# Fitting a nanobody to a bacterial four helix bundle

One lysine stands out on our target, a bacterial four helix bundle protein. It projects from a helix into the starting nanobody, where aromatic rings lie against it and acidic side chains meet its charge.

Target sequence: MHVNKLEDLIVWQEAKKLLIDVYSLTKKFPADEKYNLVKHIKECARNIPGNIAEGFGRFHYQDSARFYRIARGSLNELKSDIYCSLDLSYIDKADFENISKQVEYVGKLLNGTVRSLNKFNTNH

Starting binder: EVQLVESGGGLVQAGGSLRLSCAASGFTNRYSSMYWYRQAPGKEREWVAAISSGGFISYADSVKGRFTISRDNSKNTVYLQMNSLKPEDTAVYYCNVDILGESFGIPEYWGQGTQVTVSS

Backbone model:
């Protein structure tokens, strides 16, 4: 199946779902985190679909793969912040497990996309 | 334009139940998160519950096990089923929504509120 539109790209759709869930998750955070941890979590979450979109729009496979790897980096940074949120008791275990499953799923999709692009690049 | 209209508030005895509705228009629920907040007289507005288009649901500790948030995607409507109500639940209840914008910003929109009064 060939994907011609960003809106049809599954990894982008799932990254946007993760983004809105992250916004919901942070509503229970203390007010003094609004311009600190909450801001950072939201920024990391926004960067994931943003870099996926950038990679999708690139003509060259190497350029596309670079942006998908940047999105993966932002996902790992988000993952770290979610662990910190649990350690600080801002979220409970159920919230942590729920959001972590989404992070892992987006990660699997990103890894698959990068591997697919690498195969095209090496086959000339 | 985004509009939010709350309904279902009223007077109820302690231990009773109420179901709040928030009808939303002017957006799709494709990438949105809908919330209930409440504000008692002389207190700051506090978050009560969240439900996202991605399926995330969360509650404030004070209402866990008593309140249930749900969403009807076809009507762009969120509900709050409030059971085992206590006088401490007396407040104006507000619907709120975050909508993913064109630049991935999420502007906040609020309803006008609906009064819930729980008598002892």
């Amino acid at each position: 199946m060939h994907v011609n539109k960003l809106e049809d790209l599954i990894v982008w759709q799932e990254a946007k779902k993760l983004l809105i869930d992250v916004y919901s998750l942070t509503k229970k955070f203390p007010a003094d985190e609004k311009y600190n941890l909450v801001k950072h979590i939201k920024e990391c979450a926004r960067n994931i679909p943003g870099n996926i979109a950038e990679g999708f729009g690139r003509f060259h496979y190497q350029d596309s793969a670079r942006f998908y790897r940047i999105a993966r980096g932002s996902l790992n940074e988000l993952k770290s912040d979610i662990y910190c949120s649990l350690d600080l008791s801002y979220i409970d275990k159920a919230d942590f497990e729920n959001i972590s499953k989404q992070v892992e799923y987006v990660g699997k999709l990103l890894n698959g996309t990068v591997r697919s692009l690498n195969k095209f690049n090496t086959n000339h | 334009e985004v509009q939010l209209v709350e309904s279902g508030g009223g007077l109820v005895q302690a231990g009773g139940s109420l179901r709040l509705s928030c009808a939303a228009s002017g957006f799709t629920n494709r990438y949105s998160s809908m919330y209930w907040y409440r504000q008692a007289p002389g207190k700051e507005r506090e978050w009560v519950a969240a439900i996202s288009s991605g399926g995330f649901i969360s509650y404030a500790d004070s209402v866990k096990g008593r309140f249930t948030i749900s969403r009807d995607n076809s009507k762009n409507t969120v509900y709050l089923q409030m059971n085992s109500l206590k006088p401490e639940d007396t407040a104006v209840y507000y619907c709120n929504v975050d909508i993913l914008g064109e630049s991935f910003g999420i502007p906040e929109y609020w309803g006008q509120g609906t009064q819930v009064t729980v008598s002892s």

That lysine is the target's Lys27. Numbering runs sequentially along each chain, with no antibody scheme. All structures and binding effects here are computed, not measured.

## Round 1: F104L

The binder's Phe104, in the CDR3 loop, rests against target Trp12, Lys16 and Pro49. Would F104L make the complex more or less stable?

Prediction: About equally stable, so the starting design stays.

Leucine touches only Lys16, and binder Glu108 loses its salt bridge to target Lys27. Apparently neither the ring nor that bridge is essential.

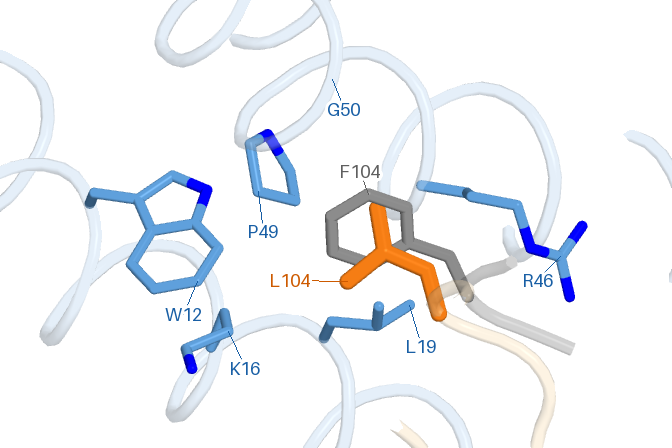
F104L near target Trp12, Lys16 and Pro49, with the old side chain gray, the new one orange and target residues blue. Only one of the repeated predictions is pictured each time, with dashes for its possible hydrogen bonds; the text follows the consensus of the predictions, so the two can differ.

## Round 2: F104L and I106F

F104L returns alongside a mutation of CDR3's Ile106, which leans on target Tyr23. What affinity change is expected?

Prediction: A large decrease.

The binder cannot be placed reliably. Since F104L alone is neutral, suspicion falls on Phe106, perhaps too bulky beside Tyr23.

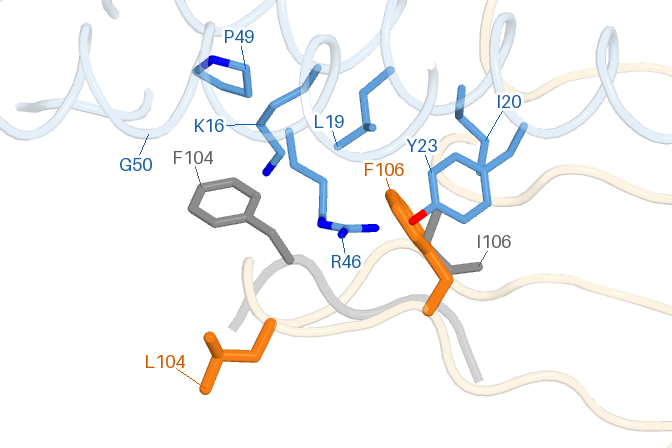
F104L and I106F overlaid on the earlier pose, near target Lys16, Tyr23 and Pro49.

## Round 3: S58R and F104Y

Ser58 in CDR2 hydrogen-bonds to target Lys28, while binder Phe104 meets target Trp12, Lys16 and Pro49. With S58R and F104Y, does the binder become less sticky?

Prediction: Yes, less sticky.

It docks differently. Arg58 contacts target Phe120 and hydrogen-bonds to Asn123 and the backbone of Phe120 and Asn121. Tyr104 lies against target Tyr105, Lys108 and Leu109. Lys28 may repel arginine at the original site, but neither mutation is tested alone.

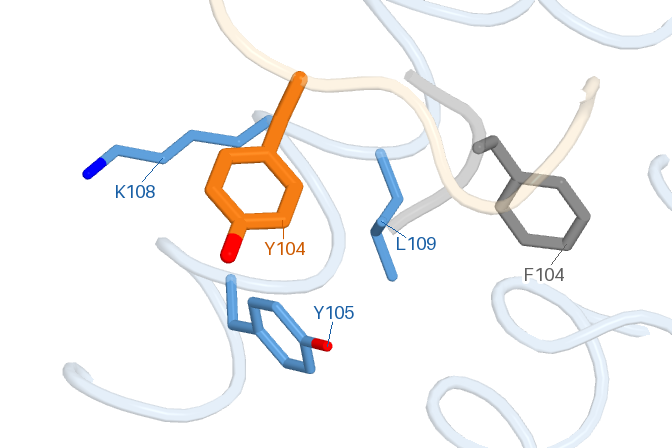
F104Y near target Tyr105, Lys108 and Leu109, with the old binder overlaid on the new pose.

## Round 4: P107E

Pro107 in CDR3 has no lasting contact with the target. Does P107E improve recognition?

Prediction: Yes, recognition improves. This becomes the best design so far, and later rounds carry P107E.

Glu107 makes no steady contact either. However, binder Phe104 now reaches target Leu19 and Arg46, and binder Tyr59 gains a backbone hydrogen bond with target Lys28, although Glu108's salt bridge goes. Replacing a rigid proline may let the loop settle, and a negative charge may suit this lysine-rich surface.

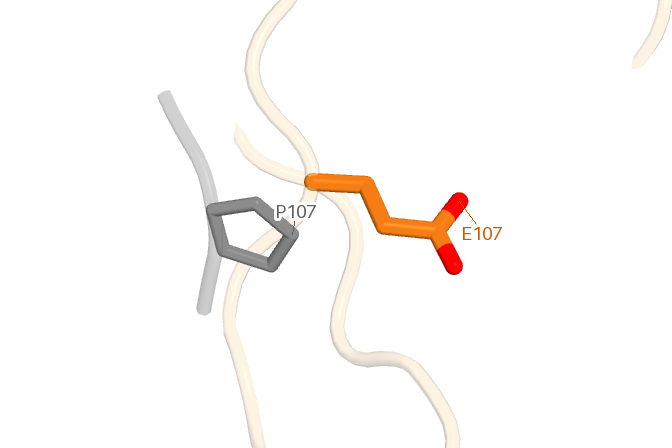
P107E, with no target residue near enough to draw.

## Round 5: I106T

Binder Ile106 sits against target Tyr23. How would you describe the impact of I106T on binding?

Prediction: Strongly negative, most likely.

No dependable pose emerges. Threonine is branched like isoleucine but smaller and polar. Together with round 2, this suggests that Tyr23 suits a hydrophobic partner of a particular size.

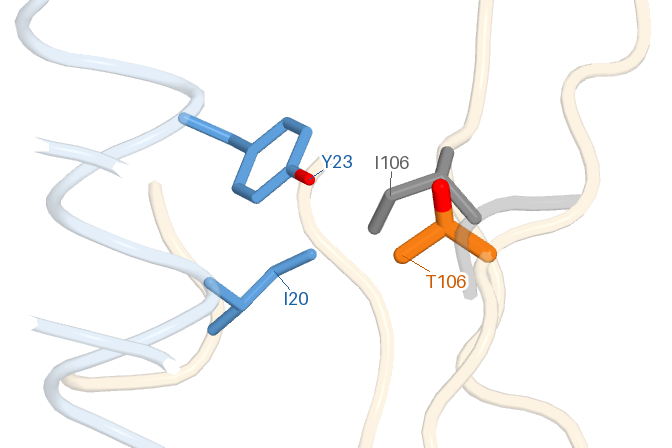
I106T overlaid on the earlier pose, beside target Ile20 and Tyr23.

## Round 6: R30Q and I57S

CDR1's Arg30 has no steady target contact, and CDR2's Ile57 only grazes target Asp95 and Asn98. Would R30Q and I57S leave the complex more or less stable?

Prediction: Much less stable.

The binder's placement becomes uncertain. The sparse contacts do not explain this, and either mutation could be responsible.

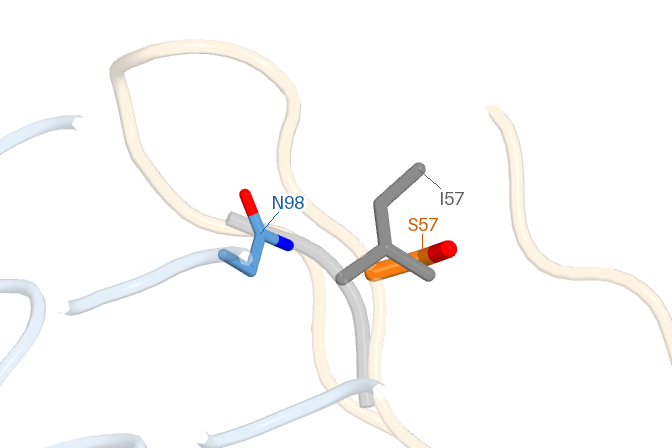
I57S overlaid on the earlier pose, near target Asn98.

## Round 7: Y31Q

Tyr31 in CDR1 lies across target Gln13, Lys16 and Lys17. What is the expected affinity change for Y31Q?

Prediction: A steep decrease.

Glutamine keeps the lysines but loses Gln13. Binder Ser33 gains a hydrogen bond to the backbone of target Ile20, while binder Tyr59 loses its bond to Lys28. A flat ring probably covers the lysines' hydrocarbon stems better than a flexible amide does.

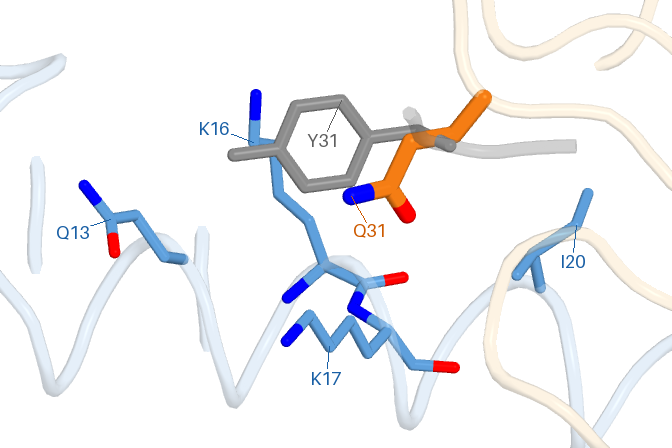
Y31Q beside target Gln13, Lys16, Lys17 and Ile20.

## Round 8: G54Y

Gly54 in CDR2 just brushes target Asp21. Does G54Y make the binder less sticky?

Prediction: Yes, its grip weakens.

Tyrosine reaches target Lys17 and Ile20, but binder Ser58 loses a hydrogen bond to target Asp95, and binder Phe104 leaves target Leu19. Added bulk or lost glycine flexibility may shift the binder, costing more than the new packing earns.

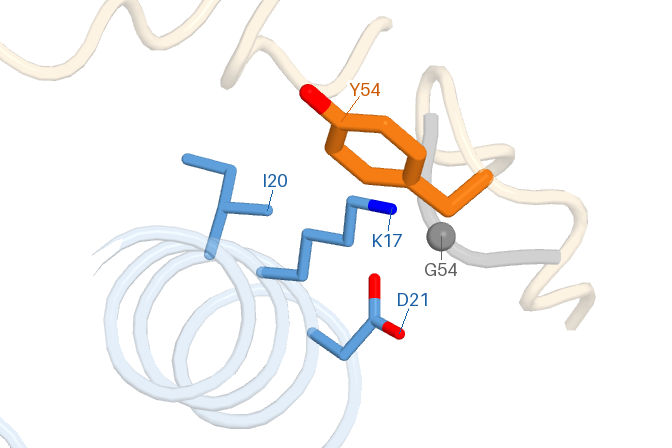
G54Y near target Lys17, Ile20 and Asp21.

## Round 9: S32P and S33A

In CDR1, Ser32 skims target Ile20, while Ser33 presses against it and hydrogen-bonds to target Ser24. Do S32P and S33A improve recognition?

Prediction: No, recognition worsens sharply.

There is no trustworthy pose to inspect. Alanine lacks the hydroxyl for that bond and proline could distort the loop, but their effects cannot be separated.

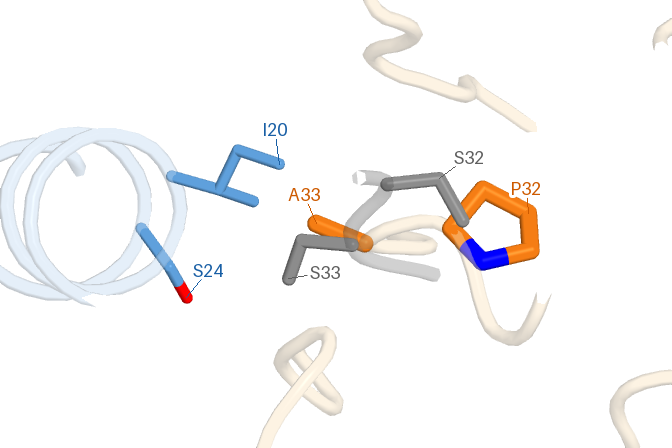
S32P and S33A beside target Ile20 and Ser24.

## Round 10: L100S and S103N

In CDR3, Leu100 nestles against target Lys16 and Leu19, while Ser103 has no consistent target partner. How would L100S and S103N affect binding?

Prediction: Very negatively, most likely.

The binder finds no convincing position. Losing leucine's hydrophobic packing is a plausible cause, though S103N may contribute.

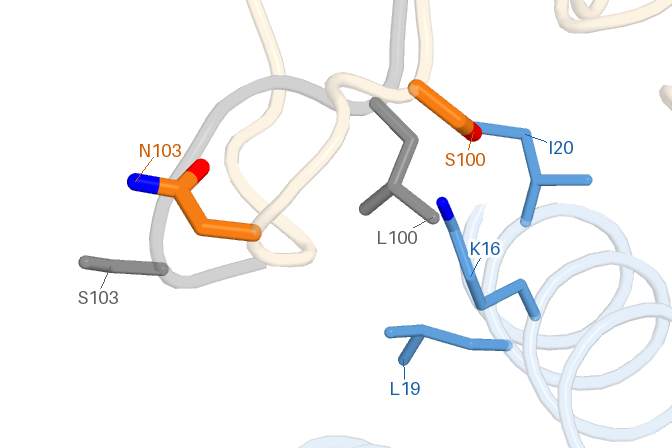
L100S and S103N overlaid on the earlier pose, near target Lys16, Leu19 and Ile20.

## Round 11: F56Y and D98W

CDR2's Phe56 covers target Asp21, Ser24, Leu25, Asp95 and Asn98, and CDR3's Asp98 forms a salt bridge with target Lys27. Would F56Y and D98W make the complex more or less stable?

Prediction: Far less stable.

The pose is unresolved. Tryptophan removes a charge partner for Lys27, and tyrosine's hydroxyl might crowd a snug patch. Either could explain the loss.

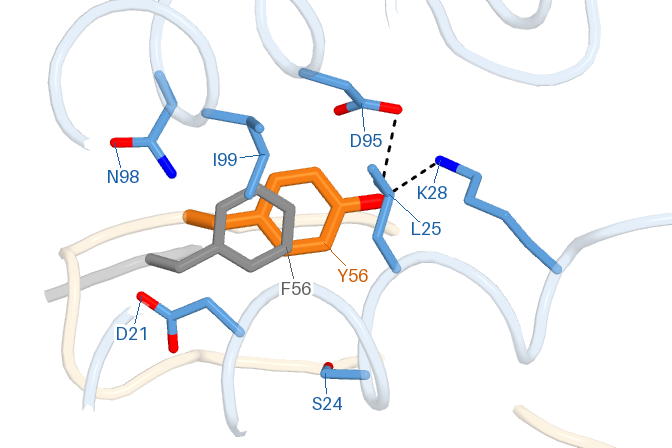
F56Y among target Asp21, Ser24, Leu25, Asp95 and Asn98.

## Round 12: I57N

Binder Ile57 makes only glancing contact with target Asp95 and Asn98. What affinity change should we expect from I57N?

Prediction: A large drop.

No reliable pose appears, and this time position 57 alone is responsible. Both polar replacements accompany large losses, so isoleucine may support the shape of CDR2.

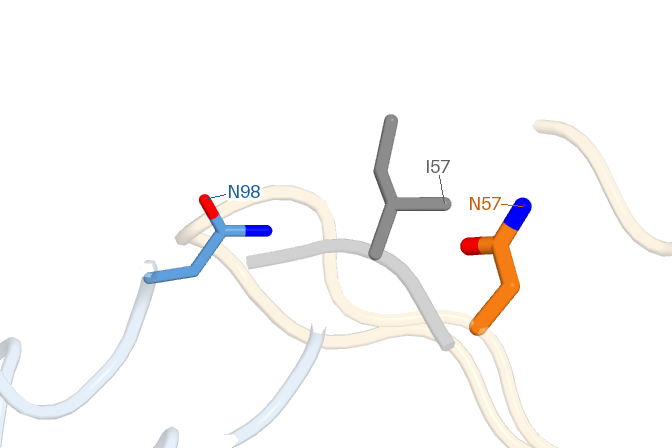
I57N overlaid on the earlier pose, near target Asn98.

## Round 13: Y31S

Binder Tyr31 spans target Gln13, Lys16 and Lys17. With Y31S, does the binder become less sticky?

Prediction: Yes, much less sticky.

Serine scarcely reaches target Lys16, Lys17 and Ile20, and a new hydrogen bond from binder Tyr37 to target Lys27 does not compensate. As with glutamine, the missing ring is the likely problem.

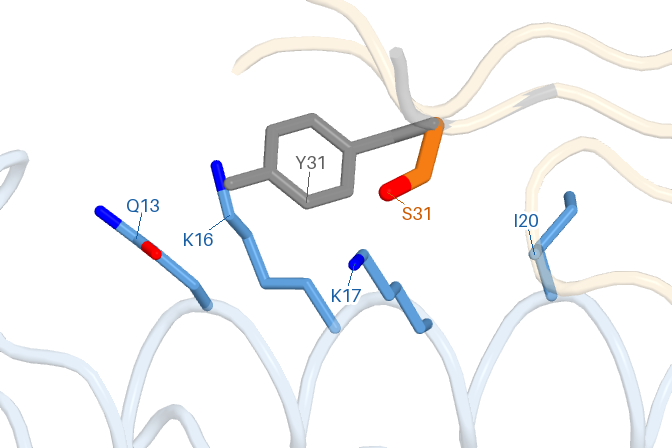
Y31S beside target Gln13, Lys16, Lys17 and Ile20.

## Round 14: L100I

Binder Leu100 contacts target Lys16 and Leu19. Does L100I, which only moves a branch, improve recognition?

Prediction: No, recognition worsens.

Isoleucine keeps the same partners, and binder Tyr37 bonds to target Lys27. However, binder Phe56 leaves target Asn98, and binder Ser58 loses its bonds to target Lys28 and Asp95. Branching nearer the backbone may nudge the whole interface.

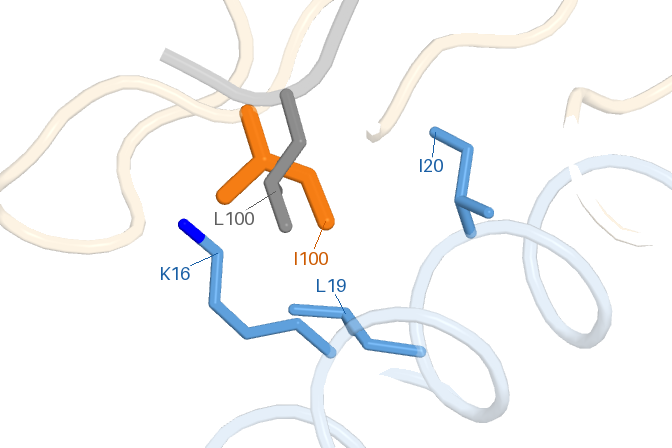
L100I beside target Lys16, Leu19 and Ile20.

## Round 15: S58T and F104L

In the best design so far, Ser58 hydrogen-bonds to target Lys28 and Asp95, and Phe104 touches target Trp12, Lys16, Leu19, Arg46, Pro49 and Gly50. What impact would S58T and F104L have on binding?

Prediction: Positive, most likely. Both mutations are kept.

Thr58 preserves serine's bonds, Leu104 retains Lys16, Arg46 and Pro49, and binder Tyr37 bonds to target Lys27. Threonine may hold its hydroxyl more steadily. Still, F104L was tested alone only before P107E, so neither mutation can claim the gain.

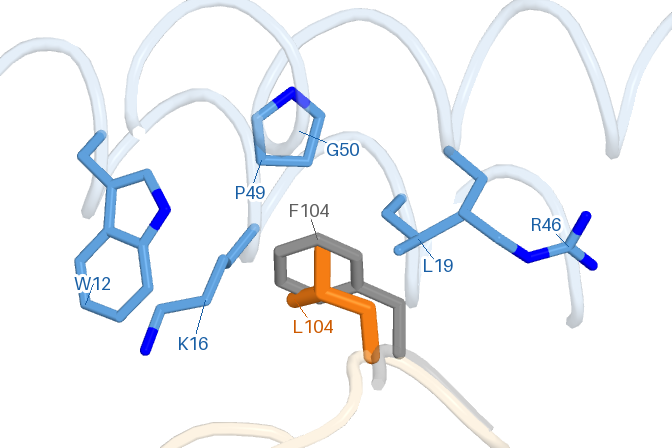
F104L among target Trp12, Lys16, Leu19, Arg46, Pro49 and Gly50.

## What this target wants

The best design overall carries S58T, F104L and P107E, and is predicted to bind far better than the start.

Final binder: EVQLVESGGGLVQAGGSLRLSCAASGFTNRYSSMYWYRQAPGKEREWVAAISSGGFITYADSVKGRFTISRDNSKNTVYLQMNSLKPEDTAVYYCNVDILGESLGIEEYWGQGTQVTVSS

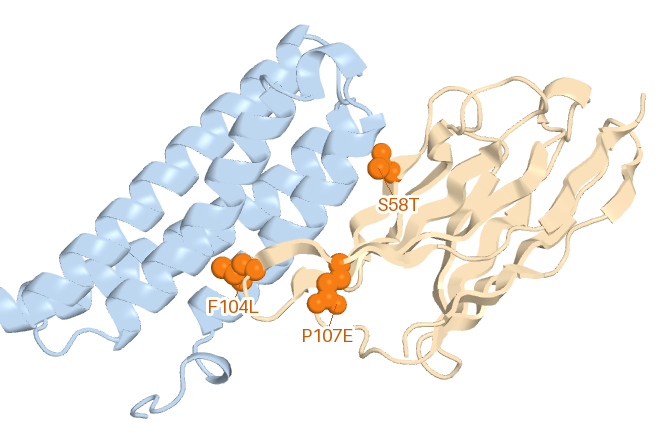
The final complex, with the target pale blue, the binder pale orange and mutated side chains as orange spheres.

The predictions favor a binder that covers the target's lysine stems and offers polar partners to their tips. Binder Tyr31 lies over target Lys16 and Lys17, while binder Tyr35, Trp47, Tyr37 and Asp98 surround target Lys27 with rings, a hydroxyl and a negative charge. Small hydroxyl side chains at binder positions 33, 52 and 58 bond to target Ser24, Asp21, and Lys28 with Asp95, respectively.

Hydrophobic shape appears to matter too. The favored binder keeps Phe56, Leu100, Ile106 and the seemingly peripheral Ile57. Position 104 accepts leucine or phenylalanine, and 107 does better with glutamate than proline despite lacking steady contact.

The predictions argue against losing the ring at binder position 31, adding bulk at 54, placing polar residues at 57 or 106, or moving the branch at 100. Paired mutations also cast doubt on arginine at 58, tryptophan at 98, phenylalanine at 106 and replacing the serines at 32 and 33.